The target is a PqqD family protein from a Bdellovibrionales bacterium, possibly a single domain of it.

Target sequence: MWKQHKDVVTQENKEGAFLLHMQTGVYFGLDEVGKIIWSQLKNSCNTKDIYEFIASSYNIPIHQAKSDTLEFIQHLQENELIVEEL

Starting nanobody, numbered sequentially along the chain: EVQLVESGGGLVQPGGSLRLSCTTSTSSFSIYAVGWYRQAPGKQRELVASIFTNGFAAYADSMKGRFTISRDNARNTVFLEMNNLTTEDTAVYYCNAVRFDGFYPLEPYWGQGTQVTVSS

A model of the two together, with the target as the first chain:
Amino acid sequence: MWKQHKDVVTQENKEGAFLLHMQTGVYFGLDEVGKIIWSQLKNSCNTKDIYEFIASSYNIPIHQAKSDTLEFIQHLQENELIVEEL
Amino acid sequence: EVQLVESGGGLVQPGGSLRLSCTTSTSSFSIYAVGWYRQAPGKQRELVASIFTNGFAAYADSMKGRFTISRDNARNTVFLEMNNLTTEDTAVYYCNAVRFDGFYPLEPYWGQGTQVTVSS
Repeated sequence: MWKQHKDVVTQENKEGAFLLHMQTGVYFGLDEVGKIIWSQLKNSCNTKDIYEFIASSYNIPIHQAKSDTLEFIQHLQENELIVEEL
Repeated sequence: EVQLVESGGGLVQPGGSLRLSCTTSTSSFSIYAVGWYRQAPGKQRELVASIFTNGFAAYADSMKGRFTISRDNARNTVFLEMNNLTTEDTAVYYCNAVRFDGFYPLEPYWGQGTQVTVSS
């Protein structure tokens, strides 16, 4: 289960999201799909629910949605933007 | 390209106040988020405050309501008002600007810094 880090501040627009990690001081930009995934992480969410939602929403094969979502989640984790919840 | 100039630093006694300015000549400053950072001797640079393009302001917890960030897009200027200063606020203060249309991580433009010294 993953959740947005409590110290990340978000500004959204039509095309994406603008993130600031208040502890690292680093800004991040997300595109439209990244914003949608990011919004799912406002509450604890497992990766399977995310990529199933993405596959349905964009009408793409589930294995492609899974691969893309896992890669994106890894990037979020590596940049301390999300935390794992038990 | 954006060039940023900080000003308003100086020497102040504990309990005093200062107002820092971050200014650019670019007419597009309103599309940038602007942050204030500081670096004390022997320490890592840390975020102090940021103001987003929509005017939303975020502050590091350690500032405890003593600092206020604001922007004047007509003058291409962002301010940091610092009140009730202590010697632990002594640092070089930097502003940066980040465009709200990139992908991660975003590369900011940095100013040269302005020295703030709090000493009795």

All structures and outcomes were computed rather than measured, with each effect judged by comparing predicted interfaces.

The first trial changed the binder's Thr53 to Ser, in CDR2, where the threonine formed a hydrogen bond with target Gln11. The variant was predicted to bind more tightly than the starting design and became the reference, the best design so far, on which further mutations were made. Ser53 had no lasting contact, but binder Asn54 took over the bond to target Gln11, and the backbone of binder Phe100 bonded to target Asn13. Other contacts were lost, so the gain may have come from a resettling of the loops.

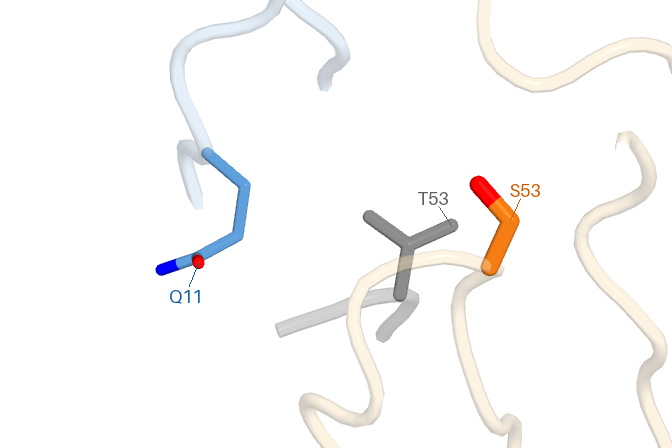
Thr53 to Ser beside target Gln11, with the old side chain in gray, the new one in orange and target residues in blue. In every panel, a dashed line is a polar contact in that particular model; only those that persist from model to model count as bonds in the text.

The second trial combined Phe100 to Tyr and Pro105 to Ala in CDR3. Besides its backbone bond, Phe100 lay against target Gln11, Asn13 and Phe18, while Pro105 had no consistent partner. Predicted binding was reduced. Tyr100 kept only target Phe18, Ala105 grazed target Tyr27 and Phe28, and binder Phe103 left target Leu30 and Asp31. The added hydroxyl may have fitted poorly, although either mutation could have disturbed the loop.

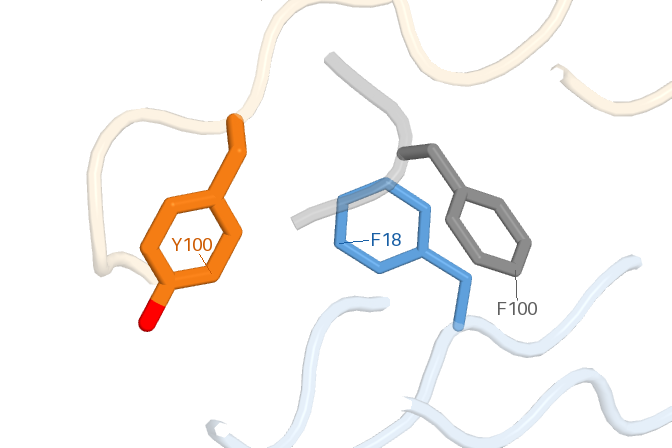
Phe100 to Tyr near target Phe18, with the old binder superimposed on the new pose.

The third trial paired Phe100 to Tyr with Pro105 to Leu, replacing the same ring beside target Phe18 and the same unengaged proline. This variant was predicted to bind more weakly. Leu105 reached target Phe28, but Tyr100 again lost target Gln11 and Asn13. The repeated pattern cast suspicion on the tyrosine, though both variants also lacked the proline's restraint on the backbone.

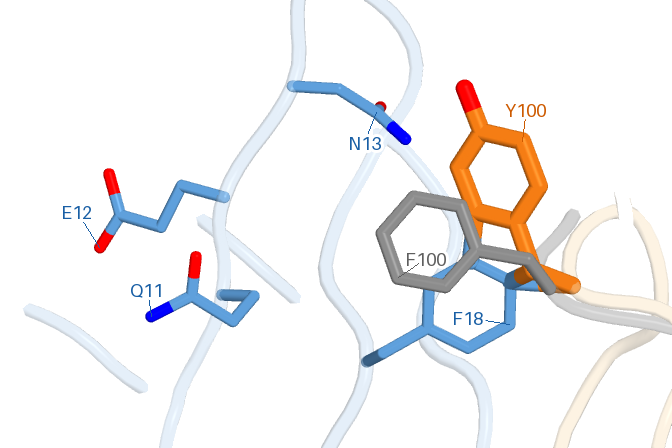
Phe100 to Tyr with target Gln11, Glu12, Asn13 and Phe18.

Next came Ala33 to Val in CDR1, with Arg99 to Asp, Phe100 to Pro and Phe103 to Gly in CDR3. Ala33 and Phe100 both rested on target Phe18, Arg99 brushed it, and Phe103 covered target Leu30 and Asp31. The modelled interface deteriorated sharply. Val33 added a contact with target Tyr27, but Asp99 had no regular partner, Pro100 kept only target Phe18, and Gly103 merely skimmed target Gly29. Binder Ser50 also lost its hydrogen bond to target Tyr27. Removing both aromatic rings while altering backbone flexibility may have been too much for CDR3.

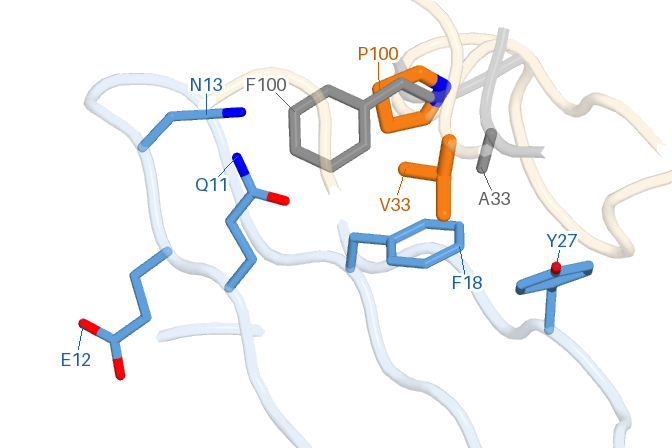
Phe100 to Pro and Ala33 to Val with target Gln11, Asn13, Phe18 and Tyr27.

The fifth trial introduced Phe56 to Tyr and Tyr59 to Phe in CDR2, and Val98 to Ile and Pro105 to Val in CDR3. Phe56 contacted target Val9 and Gln11, Tyr59 grazed target Met22, Val98 sat against target Phe18 and Tyr27, and Pro105 was unengaged. The variant was far less likely to bind, by the model, and no reliable pose emerged. Crowding at position 98 was one possibility, but there were no trustworthy contacts to support an explanation.

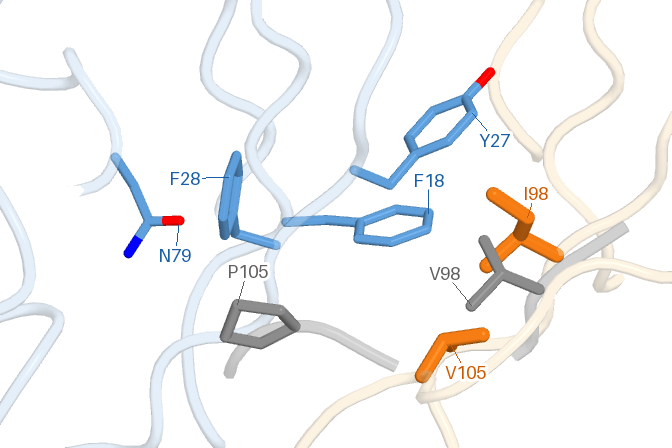
Val98 to Ile and Pro105 to Val with target Phe18, Tyr27, Phe28 and Asn79.

The sixth trial made Tyr59 to Arg, Phe100 to Leu, Asp101 to Ile and Tyr104 to Phe. Tyr59 lightly touched target Met22, and Asp101 target Asn13 and Glu15. Phe100 spanned target Gln11, Asn13 and Phe18, while Tyr104 leaned on target Phe28 and bonded through its backbone to target Gly29. Predicted binding was greatly reduced. Phe104 settled among target Phe28, Leu30, Phe72, His75, Leu76 and Leu81, but Leu100 kept only target Phe18, and binder Ala33, Phe52 and Val98 all lost that ring. Poorer packing there may have outweighed the local gain.

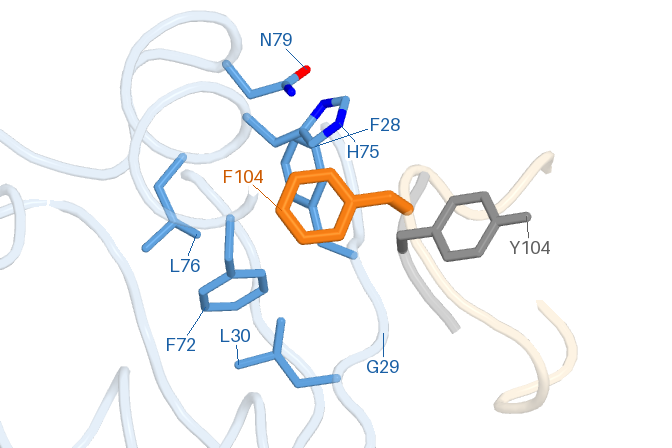
Tyr104 to Phe with target Phe28, Gly29, Leu30, Phe72, His75, Leu76 and Asn79.

The seventh trial combined Phe103 to Gly and Tyr104 to Phe, replacing the rings that lay on target Leu30 and Asp31 and on target Phe28, respectively. The pair was predicted to improve binding, and this design became the reference. Phe104 nestled among target Phe28, Leu30, His75, Leu76 and Leu81, and Gly103 took over the backbone bond to target Gly29. Burying a hydroxyl without a partner is costly, so phenylalanine probably suited this largely hydrophobic pocket between strand and helix, perhaps helped by glycine's flexibility. Binder Phe100 lost target Gln11 and Asn13, showing that those contacts were dispensable here.

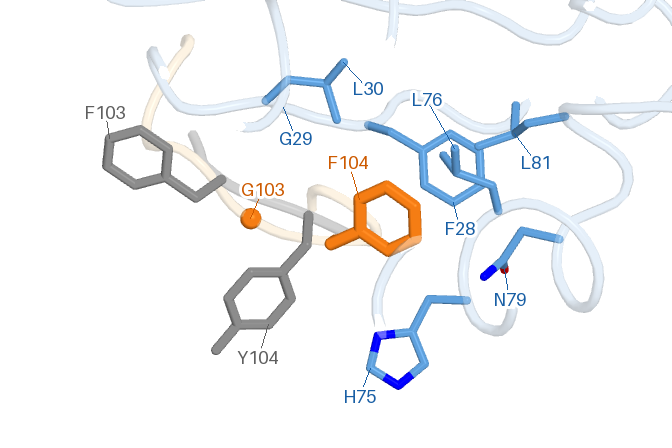
Tyr104 to Phe and Phe103 to Gly with target Phe28, Gly29, Leu30, His75, Leu76 and Leu81.

The eighth trial brought Ile31 to Ser in CDR1, together with Ser53 to Pro, Phe100 to Leu and Pro105 to Glu. Ile31 and Ser53 had no stable contacts. Phe100 now lay along target Glu15 to Phe18 and reached Gly29 and Leu30, while Pro105 touched target Val26 and Phe28. Predicted binding was improved, and all these mutations entered the reference. Pro53 met target Phe18, Ser31 brushed it, Leu100 retained the Glu15 to Phe18 stretch, and Glu105 kept the proline's partners. The backbone of binder Gly35 bonded to target Tyr27, and Phe104 gained target Phe72 and regained the bond to target Gly29. A closer overall fit seemed likely, with no single mutation identifiable as its cause.

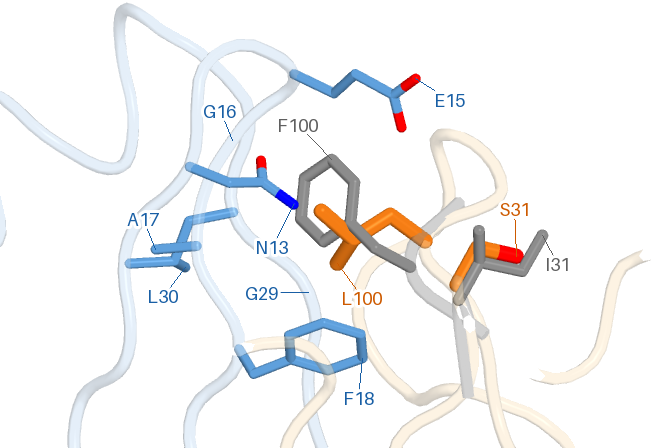
Phe100 to Leu and Ile31 to Ser with target Glu15, Gly16, Ala17, Phe18, Gly29 and Leu30.

The ninth trial changed Gly103 to Glu, at a position that now only skimmed target Gly29. Predicted binding was essentially unchanged, and the reference stood. Glu103 was just as peripheral, suggesting that its side chain stayed in solvent and that glycine was not required in this design.

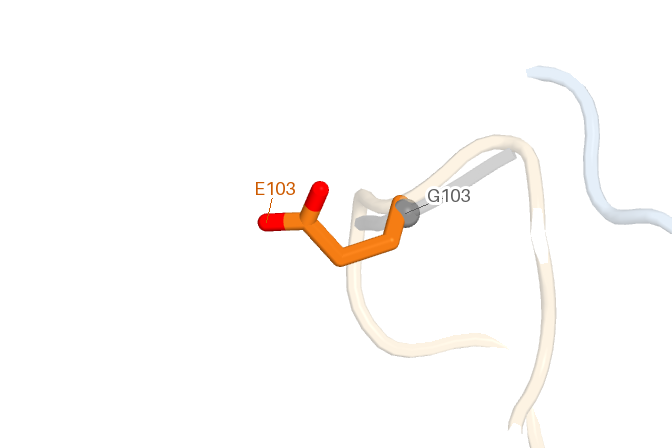
Gly103 to Glu, with no target residue close enough to be drawn.

Pro53 to Thr then restored the original residue where proline had rested on target Phe18. The variant was predicted to bind about as tightly, and the proline was kept. Thr53 retained that contact and hydrogen-bonded to target Gln11, while binder Asn54 lost its own bond to the glutamine. One polar partner had apparently replaced another.

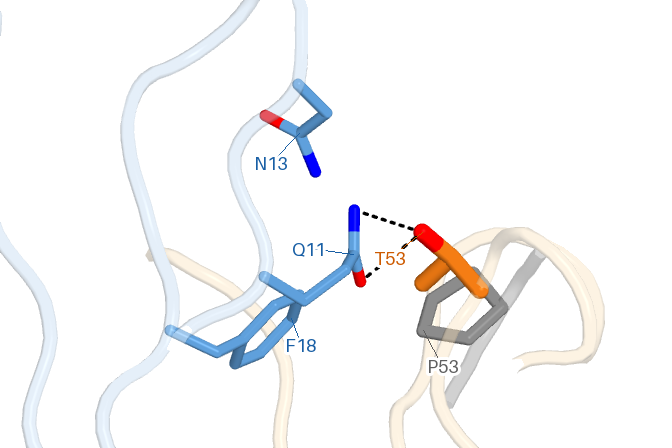
Pro53 to Thr with target Gln11, Asn13 and Phe18.

The eleventh trial made Val34 to Gly in CDR1, where the valine had only a glancing contact with target Tyr27. The modelled interface neither improved nor deteriorated appreciably, so Val34 stayed. Gly34 remained marginal, and losing the bond from binder Gly35 to target Tyr27 carried no clear cost. This side chain usually points into the nanobody core, so the result said little about folding stability.

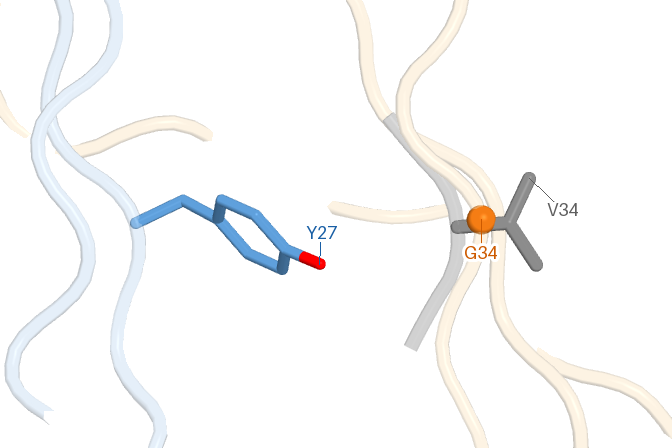
Val34 to Gly beside target Tyr27.

The twelfth trial combined Phe56 to His, Tyr59 to Asp, Gly103 to Leu and Phe104 to Tyr. Phe56 lay on target Gln11, Tyr59 and Gly103 grazed target Met22 and Gly29, respectively, and Phe104 filled the hydrophobic pocket. The set was predicted to impair binding severely. His56 bonded to target Gln11 and Leu103 reached target Leu30 and Asp31, but Tyr104 lost target Leu30, Leu76 and Leu81. Binder Asp61 also came near the like-charged target Asp7. The hydroxyl probably hindered entry into the pocket, although the other mutations may have contributed.

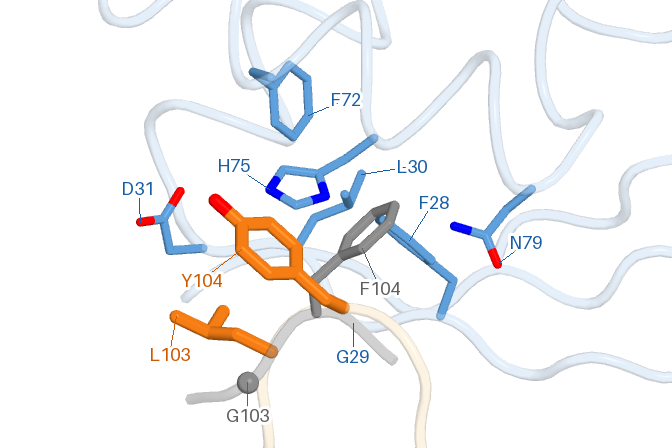
Phe104 to Tyr and Gly103 to Leu with target Phe28, Gly29, Leu30, Asp31, Phe72 and His75.

Tyr59 to Leu was tested alone, replacing the ring that brushed target Met22. By the model, the variant was about as likely to bind as the reference, which was retained. Leu59 made the same faint contact, consistent with a position at the rim of the interface.

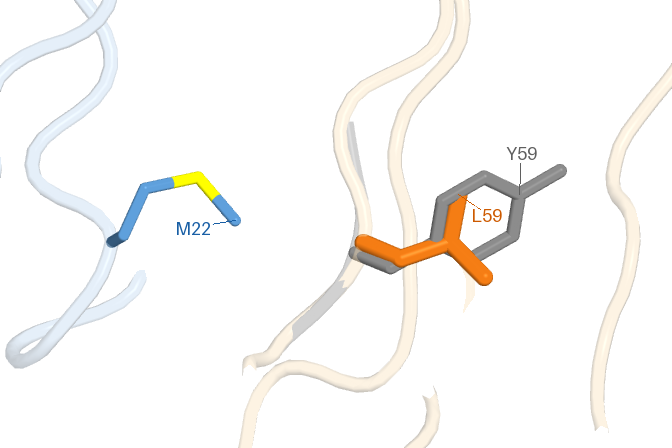
Tyr59 to Leu near target Met22.

The fourteenth trial changed Phe56 to Leu, where the ring rested against target Gln11. Predicted binding held steady, and the mutation was not adopted. Leu56 covered the same glutamine, so an aromatic ring appeared unnecessary.

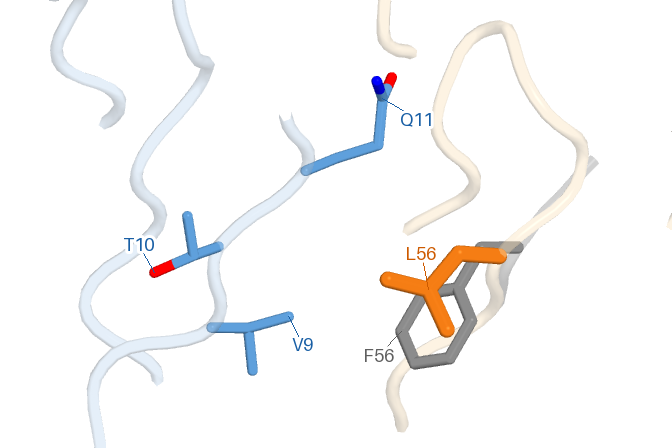
Phe56 to Leu with target Val9, Thr10 and Gln11.

Phe56 to Tyr then added a hydroxyl to that same ring on target Gln11. Predicted binding was again about the same, leaving the reference in place. Tyr56 touched target Val9 as well, without evident benefit. This tolerance suggested that the mutation had not been the main problem in the fifth trial.

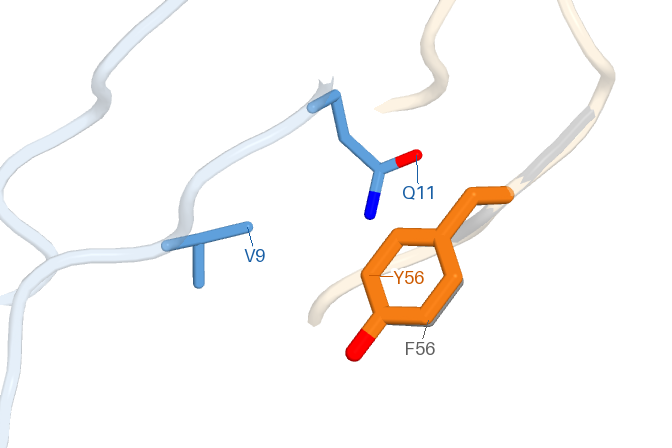
Phe56 to Tyr with target Val9 and Gln11.

The sixteenth trial made Phe104 to His, replacing the ring enclosed by target Phe28, Leu30, Phe72, His75, Leu76 and Leu81. The variant was predicted to bind much more weakly and was discarded. His104 kept the backbone bond to target Gly29 but packed only against target Phe72. As a lone mutation, it gave the clearest evidence about this pocket: a smaller, polar ring probably could not fill it or repay the cost of leaving water.

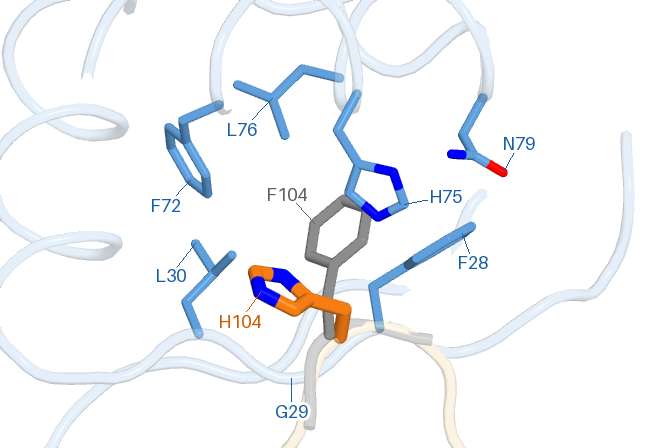
Phe104 to His with target Phe28, Gly29, Leu30, Phe72, His75 and Leu76.

Val98 to Gln and Leu106 to Phe followed, both in CDR3. Each original residue pressed against target Phe18 and Tyr27, and Leu106 also met target Phe28 and Gly29 and formed a backbone bond with Tyr27. Predicted binding fell steeply, and the model found no dependable pose. Added bulk or polarity may have disrupted this snug patch, but the two effects could not be separated.

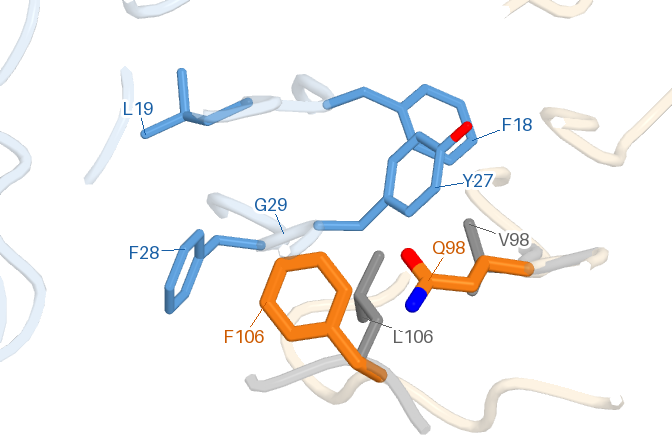
Leu106 to Phe and Val98 to Gln with target Phe18, Tyr27, Phe28 and Gly29, the variant superimposed on the earlier design's pose.

The eighteenth trial paired Ser50 to Tyr with Tyr59 to Asn in CDR2. Ser50 hydrogen-bonded to target Tyr27, and Tyr59 skimmed target Met22. The modelled interface deteriorated markedly. Asn59 stayed peripheral, while Tyr50 traded the bond for packing on target Phe18 and Leu20, and binder Ala33, Gly35 and Phe52 all lost target Tyr27. The large ring probably intruded on the space that the target's tyrosine had occupied.

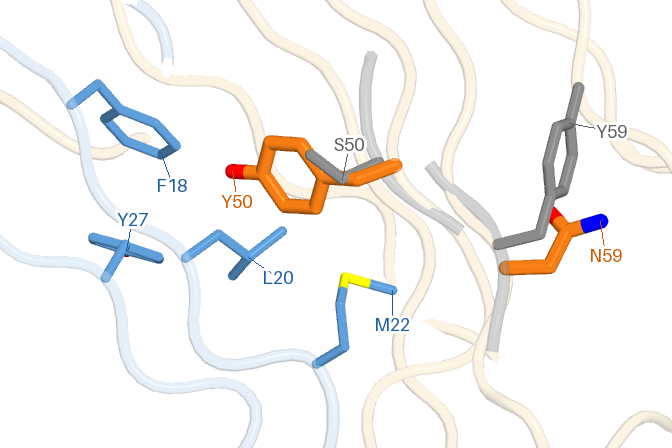
Ser50 to Tyr and Tyr59 to Asn with target Phe18, Leu20, Met22 and Tyr27.

The best design overall came from the eighth trial and carried Ile31 to Ser, Thr53 to Pro, Phe100 to Leu, Phe103 to Gly, Tyr104 to Phe and Pro105 to Glu. It had a confidently modelled interface and was predicted to bind far more tightly than the starting nanobody.

Final sequence: EVQLVESGGGLVQPGGSLRLSCTTSTSSFSSYAVGWYRQAPGKQRELVASIFPNGFAAYADSMKGRFTISRDNARNTVFLEMNNLTTEDTAVYYCNAVRLDGGFELEPYWGQGTQVTVSS

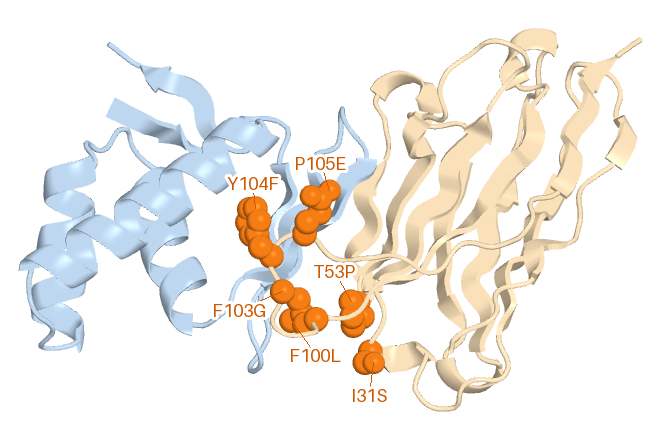
The final complex, with the target in pale blue, the binder in pale orange and side chains that differ from the start as orange spheres.

The predictions favored a binder that filled the pocket around target Phe28, Leu30, Phe72, Leu76 and Leu81 with phenylalanine at position 104, rather than histidine or, less certainly, tyrosine. They also favored close, nonpolar packing around target Phe18 and Tyr27, supplied by binder Ala33, Phe52, Val98, Leu100 and Leu106, with a small hydrogen-bonding serine at position 50. Backbone bonds from binder residues 104 and 106 to target Gly29 and Tyr27 aligned CDR3 with the target strand. Framework Tyr37 and Leu47, which were never varied, extended the interface to target Leu20, Met22 and Gly25.

Binder positions 53, 56, 59 and 103 accepted alternatives, and extra contacts with target Val9 or Gln11 did not reliably improve predicted binding. The changes to avoid were a polar ring at position 104 and, on the weaker evidence of combined mutations, tyrosine at 100 or larger side chains at 50, 98 and 106.